Engineer: The binder covers a partly helical, largely hydrophobic patch on a DUF559 domain-containing protein from Rothia aerolata.

The target is: MSAKAESPGESLTRAVLINMGVKFIEQYPVYVGYRGYRVDFYLPDYNIIIEFDGDIKYSQFGNQTDVEQNERYREKVLQNAGFLVYRTSWNKVLFSPAQVEAEIWNLIKNAPRRMG

The starting minibinder, 87 residues long, is: SPLWSPEKIEEFREILEGIAELTGGMEDEISEEEVENMIEKAKEEPSEEWKEAVIRNLEILKEAYEAMNAPEELIEKIDELMELVKQ

Predicted structure:
């Protein structure tokens, strides 16, 4: 089993989550029907997926339009499966980390309660 | 904190554009749109808290690229950006 190195954008995103003090799992596998997805970060206490959205990744055809279409489909599938999905980007994690943190806290505040 | 001068913004842009160019073809390349968004953020009233956060993030970024054996030019540009933000 080979582990893929964390990308620089994912490293910055992880730093935000560490600063927030929330529990998270990296490279979390999610299965929906016959499809398997590996999401960048999963917050198990809140059923939230956090993804860093780089310009080119997971494209087997080398076409940015195909990458964008796959990311929209992926997000829709995950949301329909019951996950809250938060996507962030270079400018936010690098130059606006407080905004990323605030947006994630807002999503947490609006998440369904998980109390017994 | 005082606004950055037009000259400092232009230097910031040149360094960022250099970084973005050097990431071209990498797994997580930085797009021209992202560079423009970063420039717009730097034009806002920078706080000491923002500067400290950006410097910390640039250190994280530098370490990540070093672990990937990225070109020395990219590392040097990140250092230049850090020094500019510190000013």
């Amino acid at each position: 089993m080979s582990a893929k190195a964390e990308s620089p954008g994912e490293s910055l995103t992880r730093a935000v989550l560490i600063n927030m003090g929330v529990k998270f799992i990296e490279q979390y596998p999610v299965y929906v029907g016959y499809r398997g997805y590996r999401v960048d970060f999963y917050l198990p206490d809140y059923n939230i997926i956090i993804e860093f959205d780089g310009d080119i990744k997971y494209s087997q055809f080398g076409n940015q339009t195909d990458v964008e279409q796959n990311e929209r489909y992926r997000e829709k599938v995950l949301q329909n499966a019951g996950f809250l999905v938060y996507r962030t980007s270079w400018n936010k994690v690098l130059f606006s980390p407080a905004q990323v943190e605030a947006e994630i806290w807002n999503l947490i505040k609006n998440a369904p309660r998980r109390m017994g | 904190s005082p606004l950055w001068s037009p000259e400092k913004i232009e230097e910031f842009r040149e360094i960022l554009e250099g970084i973005a160019e050097l990431t071209g073809g990498m797994e997580d390349e930085i797009s021209e749109e992202e560079v423009e968004n970063m420039i717009e953020k730097a034009k806002e009233e920078p706080s000491e808290e923002w500067k400290e956060a950006v410097i910390r993030n640039l250190e994280i970024l530098k370490e990540a690229y070093e672990a990937m054996n990225a070109p020395e030019e990219l590392i040097e540009k990140i250092d230049e950006l850090m020094e500019l933000v510190k000013q």

How do they meet?

Analyst: A binder loop and helix 2 lie against target W90, side chains from three helices gather around target F95, and helix 3 runs past target P8, L12 and L94. All structures and outcomes here are computed predictions, not measurements.

Engineer: Taking that binder as the parent, does E29M/Y65I leave binding unchanged?

Analyst: No, predicted binding drops sharply. The parent's loop residue E29 touches target I56 and hydrogen-bonds through its backbone to target W90, while Y65 in binder helix 3 rests on target P8. The mutant cannot be placed reliably, so its contacts are unknown.

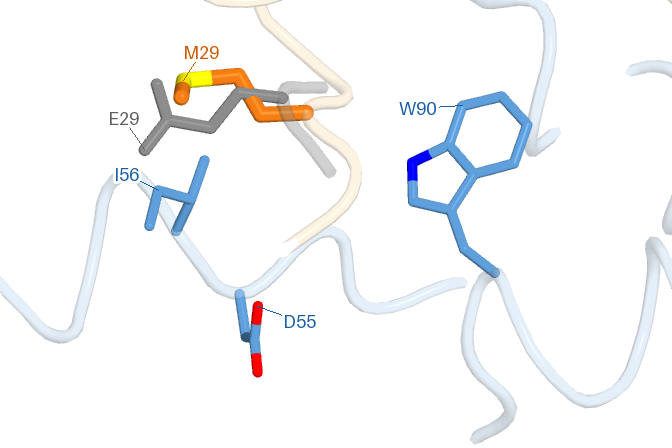
E29M near target D55, I56 and W90, with the old side chain gray, the new one orange and target residues blue. Only one of the repeated predictions is pictured each time, with dashes for its possible hydrogen bonds; a bond that most other predictions lack is treated as absent in the text.

Engineer: Would E29S/I30V hurt the binder's grip?

Analyst: Yes, it is predicted to weaken it. Both loop positions keep their contacts with target W90, but serine no longer reaches target I56. The shorter side chains may cover less surface, though their effects cannot be separated.

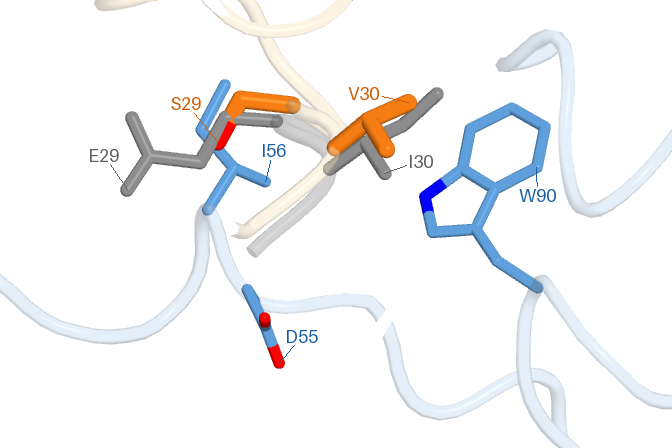
E29S/I30V beside target D55, I56 and W90.

Engineer: What would you expect from D28T/E34I?

Analyst: Expect much weaker binding. In the binder's loop, D28 hydrogen-bonds to target S7 and lies against F52 and W90. Binder E34, in helix 2, touches target W90 and bonds to the backbone of target N91. No dependable arrangement emerges to show which contacts survive.

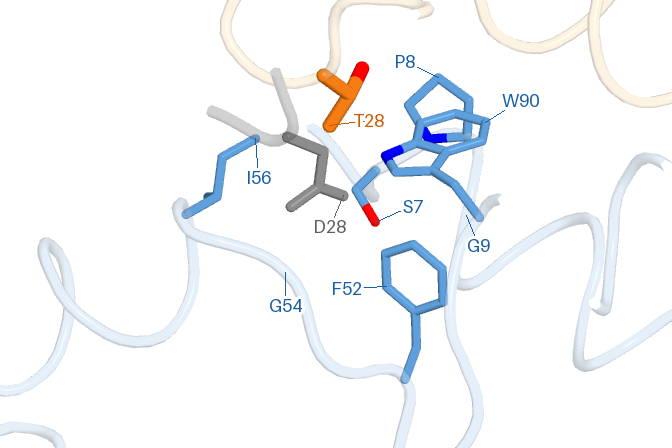
D28T among target S7, F52 and W90.

Engineer: Is complex formation favored or disfavored by A53L/A64G?

Analyst: Disfavored, in the prediction. In binder helix 3, position 53 only grazes target P97 either way. Glycine gives up most of alanine's contact with target P8, and binder L58 leaves target L94. Glycine's flexibility might also loosen the helix.

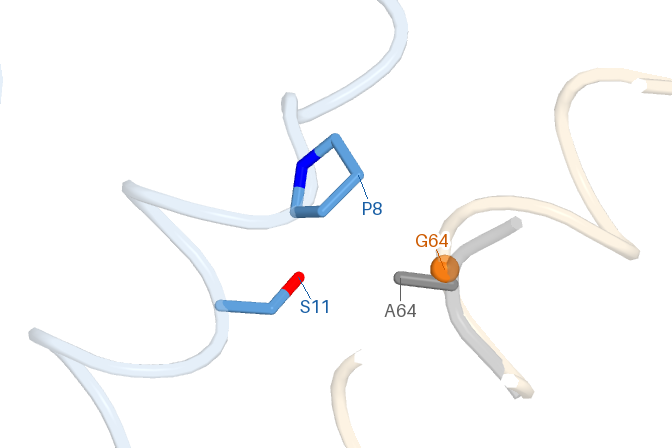
A64G beside target P8 and S11.

Engineer: Does E27P improve recognition of the target?

Analyst: No, modelled recognition worsens. The loop glutamate skims target I56 and K57, and proline skims only I56. Binder E34 also loses its hydrogen bond to target N91, so proline's rigid backbone may disturb the residues that follow.

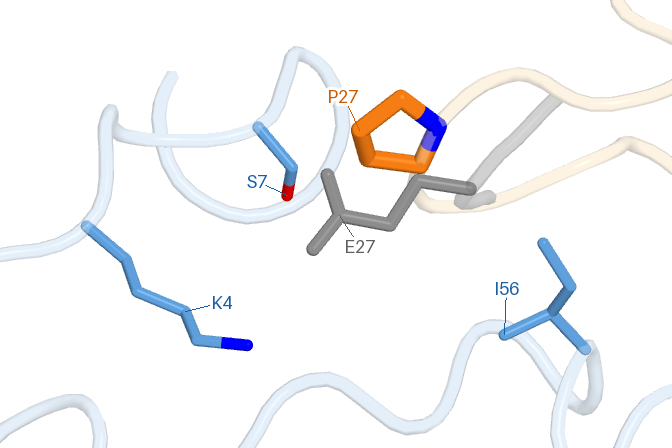
E27P near target K4, S7 and I56.

Engineer: Will the target be bound less tightly after D28I/N57L?

Analyst: Yes, far less tightly, by prediction. Binder D28 hydrogen-bonds to target S7, and binder N57, in helix 3, to the backbone of target V93 and L94. Hydrocarbon side chains cannot make those bonds, a plausible cause, though the mutant's placement is too uncertain to confirm it.

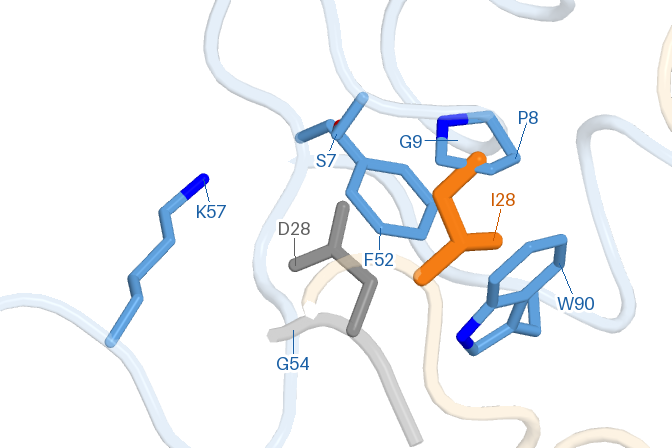
D28I overlaid on the parent's pose, near target S7, F52 and W90.

Engineer: Does K41I/V85I leave binding unchanged?

Analyst: No, predicted binding goes up, and this mutant becomes the parent. In binder helix 2, lysine touches target F95, whereas isoleucine touches both F95 and N91. A branched hydrophobic side chain probably suits that aromatic neighbor. Binder position 85, in helix 4, makes no lasting target contact either way, but could still contribute.

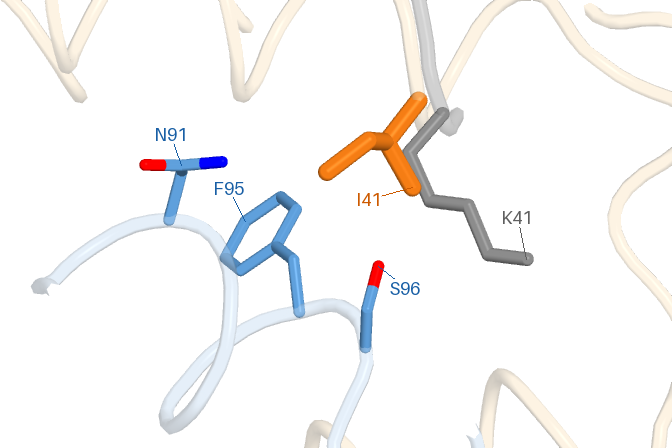
K41I beside target N91, F95 and S96.

Engineer: Would W50M/I60Y hurt the new parent's grip?

Analyst: Yes, the computed grip weakens greatly. Both swaps sit in helix 3. Methionine loses tryptophan's packing and hydrogen bond with target F95, and binder I41 loses F95 too. Tyrosine meets target A15 in place of S11 and L12. Either disruption could matter.

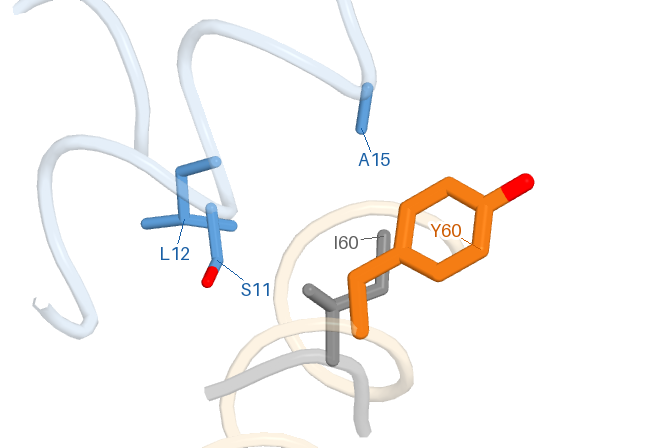
I60Y beside target S11, L12 and A15.

Engineer: What should I expect with D28I/E29L?

Analyst: Much weaker binding is the prediction. Isoleucine touches target P8 and W90 but gives up aspartate's contact with F52 and its hydrogen bonds to S7 and W90. Binder position 29 only brushes target W90 either way, and binder M38 loses target L94. Hydrophobic contact seems a poor substitute for the loop's polar bonds.

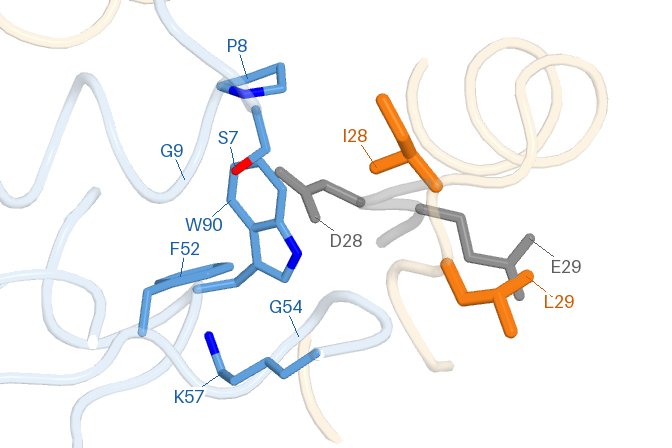
D28I/E29L among target S7, P8, F52 and W90.

Engineer: Does M38K favor or disfavor the complex?

Analyst: It is predicted to disfavor it. From helix 2, methionine nestles among target W90, N91, L94 and F95, of which lysine keeps only N91. Binder D28 also loses target F52 and its backbone bond to W90, and binder I30 loses W90. A charged tip probably fits this hydrophobic site badly.

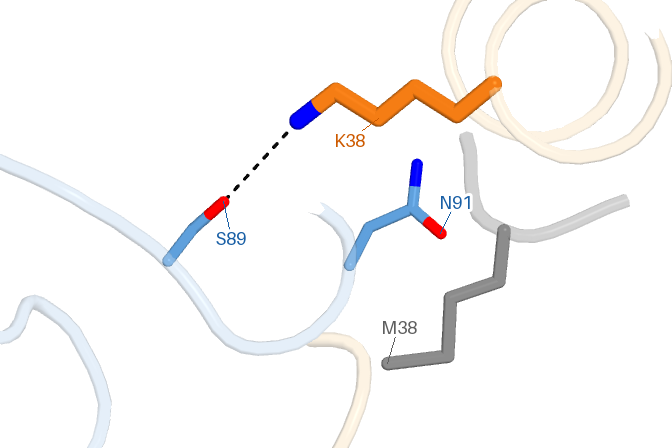
M38K near target S89 and N91, with the parent overlaid on the mutant's pose.

Engineer: Does Y65F confer better recognition?

Analyst: No, predicted recognition declines. The ring still rests on target P8 without its hydroxyl, and binder D28 gains contact with target P8 and a bond to the backbone of G9. These contacts don't explain the decline.

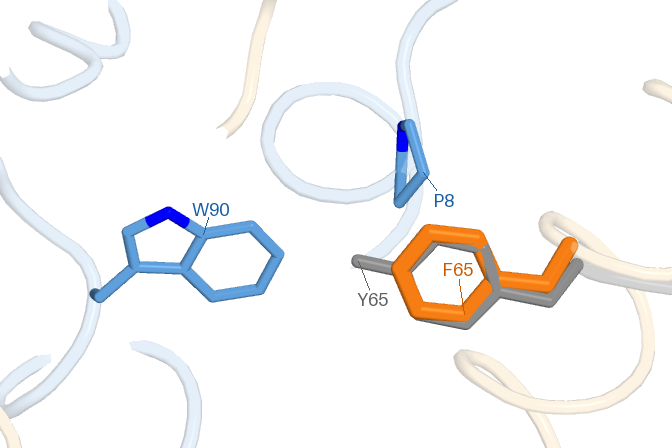
Y65F beside target P8 and W90.

Engineer: Will the target be held less tightly after I41V/Y65W?

Analyst: Yes, much less tightly, as modelled. Valine keeps target F95 but loses N91, while tryptophan stays on target P8. Binder D28 trades its backbone bond to target W90 for one with G9 and presses against S7. The bulkier ring may displace the loop, but neither swap is isolated.

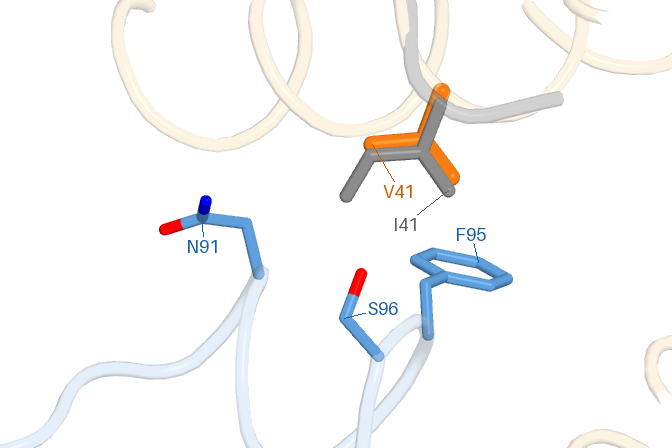
I41V beside target N91, F95 and S96.

Engineer: Is binding unchanged by I60F?

Analyst: No, computed binding falls steeply. Like tyrosine earlier, phenylalanine leaves target S11 and L12 for A15, and added contact between binder N57 and target L94 doesn't compensate. This lone swap suggests that an aromatic ring is too large to sit where isoleucine does.

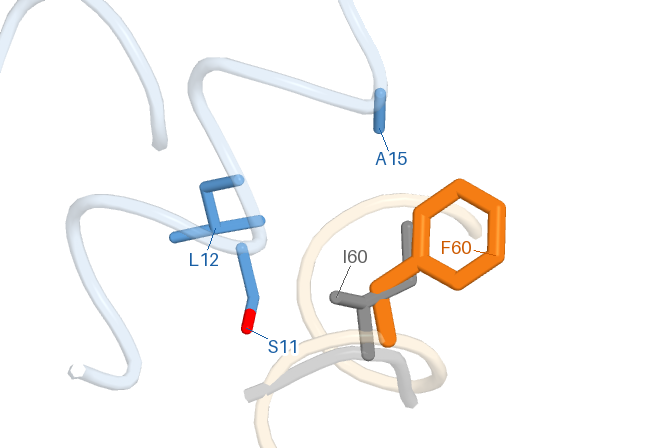
I60F beside target S11, L12 and A15.

Engineer: Would E34D/N57V loosen the binder's hold?

Analyst: Yes, severely, according to the prediction. Aspartate still touches target W90. Valine contacts target L12, L94 and P97, but forfeits asparagine's bonds to the backbone of V93 and L94, and binder I60 loses target S11. Leaving those backbone groups without a partner may cost more than the extra packing returns.

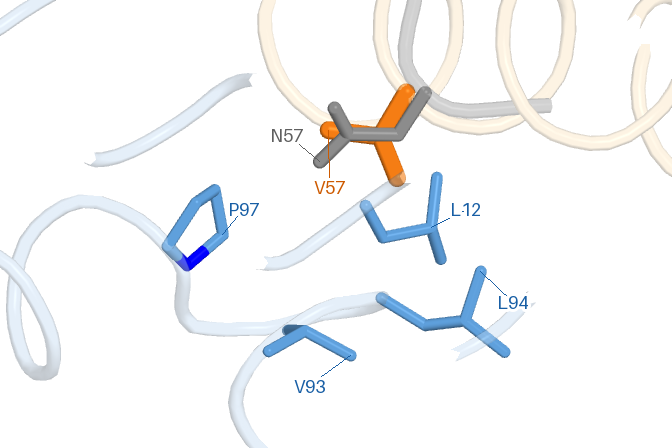
N57V among target L12, V93, L94 and P97.

Engineer: What would you expect from F12M?

Analyst: Expect stronger binding, probably, and this mutant becomes the parent. From helix 1, both side chains touch target F95. Flexible methionine may fit that ring more comfortably, but the contacts don't settle it: the only change is that binder L61 leaves target P8.

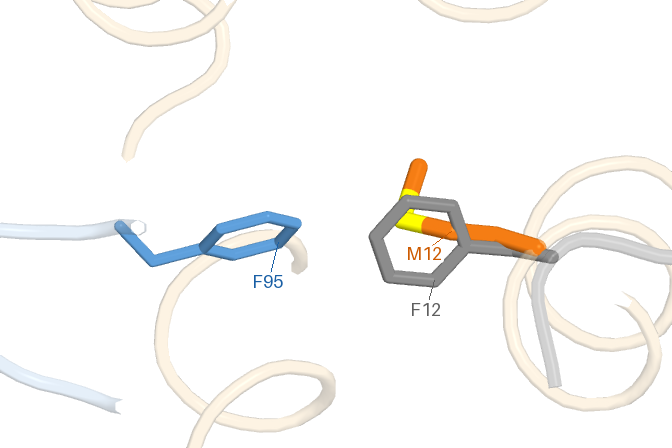
F12M beside target F95.

Engineer: Is complex formation favored or disfavored by I41M/I85K?

Analyst: Strongly disfavored, in the model. Methionine keeps target F95 but loses N91, as valine does, while binder N57 gains contact with target L94. Binder position 85 still has no stable target contact, so any effect of lysine is probably indirect, perhaps through the binder's fold.

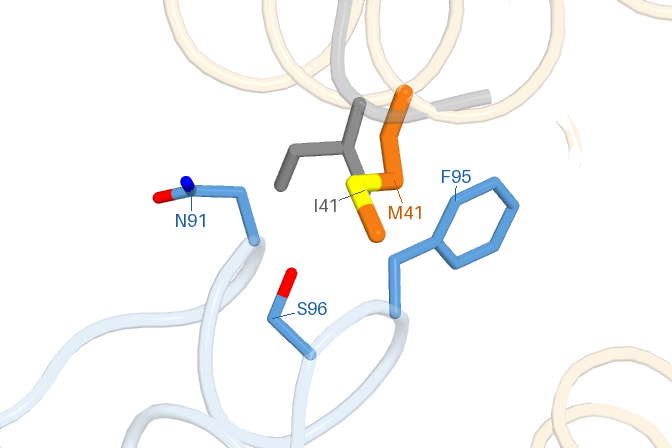
I41M beside target N91, F95 and S96.

Engineer: Does M38I/A42Y improve recognition?

Analyst: No, predicted recognition is far poorer. In helix 2, isoleucine keeps target F95 but loses W90, N91 and L94, and tyrosine loses alanine's contact with F95. Binder I41 also leaves target F95, and binder L61 shifts from target L94 to P8. Shorter reach and added bulk may together spoil the fit.

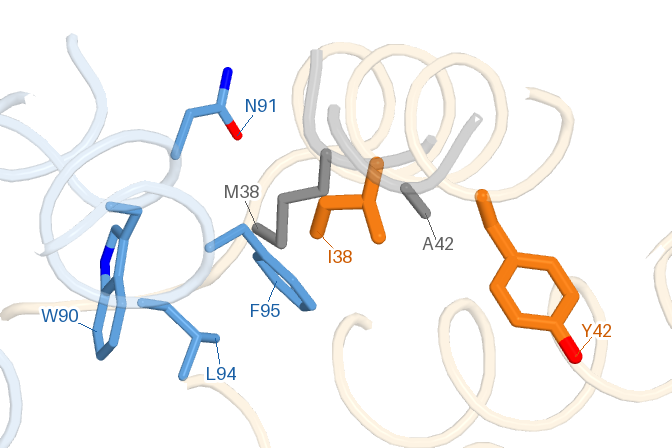
M38I/A42Y among target W90, N91, L94 and F95.

Engineer: Which design comes out best overall?

Analyst: The one carrying F12M/K41I/V85I. It is predicted to bind far better than the starting design, with a confidently modelled interface.

Its sequence is: SPLWSPEKIEEMREILEGIAELTGGMEDEISEEEVENMIEIAKEEPSEEWKEAVIRNLEILKEAYEAMNAPEELIEKIDELMELIKQ

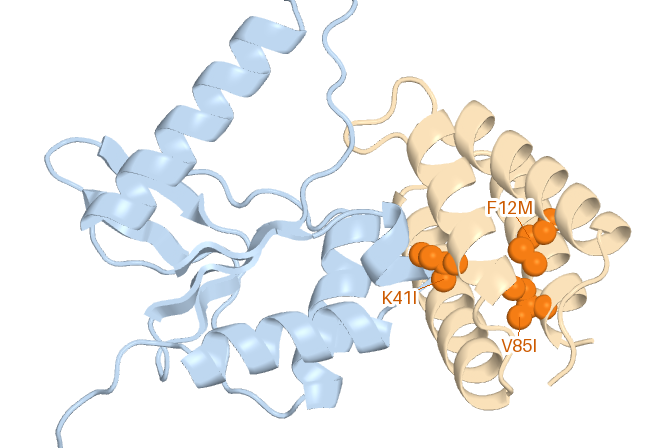
The whole complex, with the target pale blue, the binder pale orange and the F12M/K41I/V85I side chains as orange spheres.

Engineer: So what does this target want from a binder?

Analyst: The predictions favor closely fitted hydrophobic side chains around target F95: methionine at binder position 12, isoleucine at 41, and methionine at 38, which also reaches target W90, N91 and L94. Binder A42 and W50 help enclose the same ring. Along binder helix 3, they favor I60 against target S11 and L12, and A64 and Y65 against target P8.

They also favor keeping polar partners: binder D28 for target S7, and binder N57 for the backbone of target V93 and L94. That evidence comes from paired swaps, as it does for binder positions 41, 42, 50 and 64, so it is less certain.

Single swaps give the clearest things to avoid in the binder. The predictions disfavor proline at 27, lysine at 38, removal of the hydroxyl at 65 and, most strongly, an aromatic ring at 60.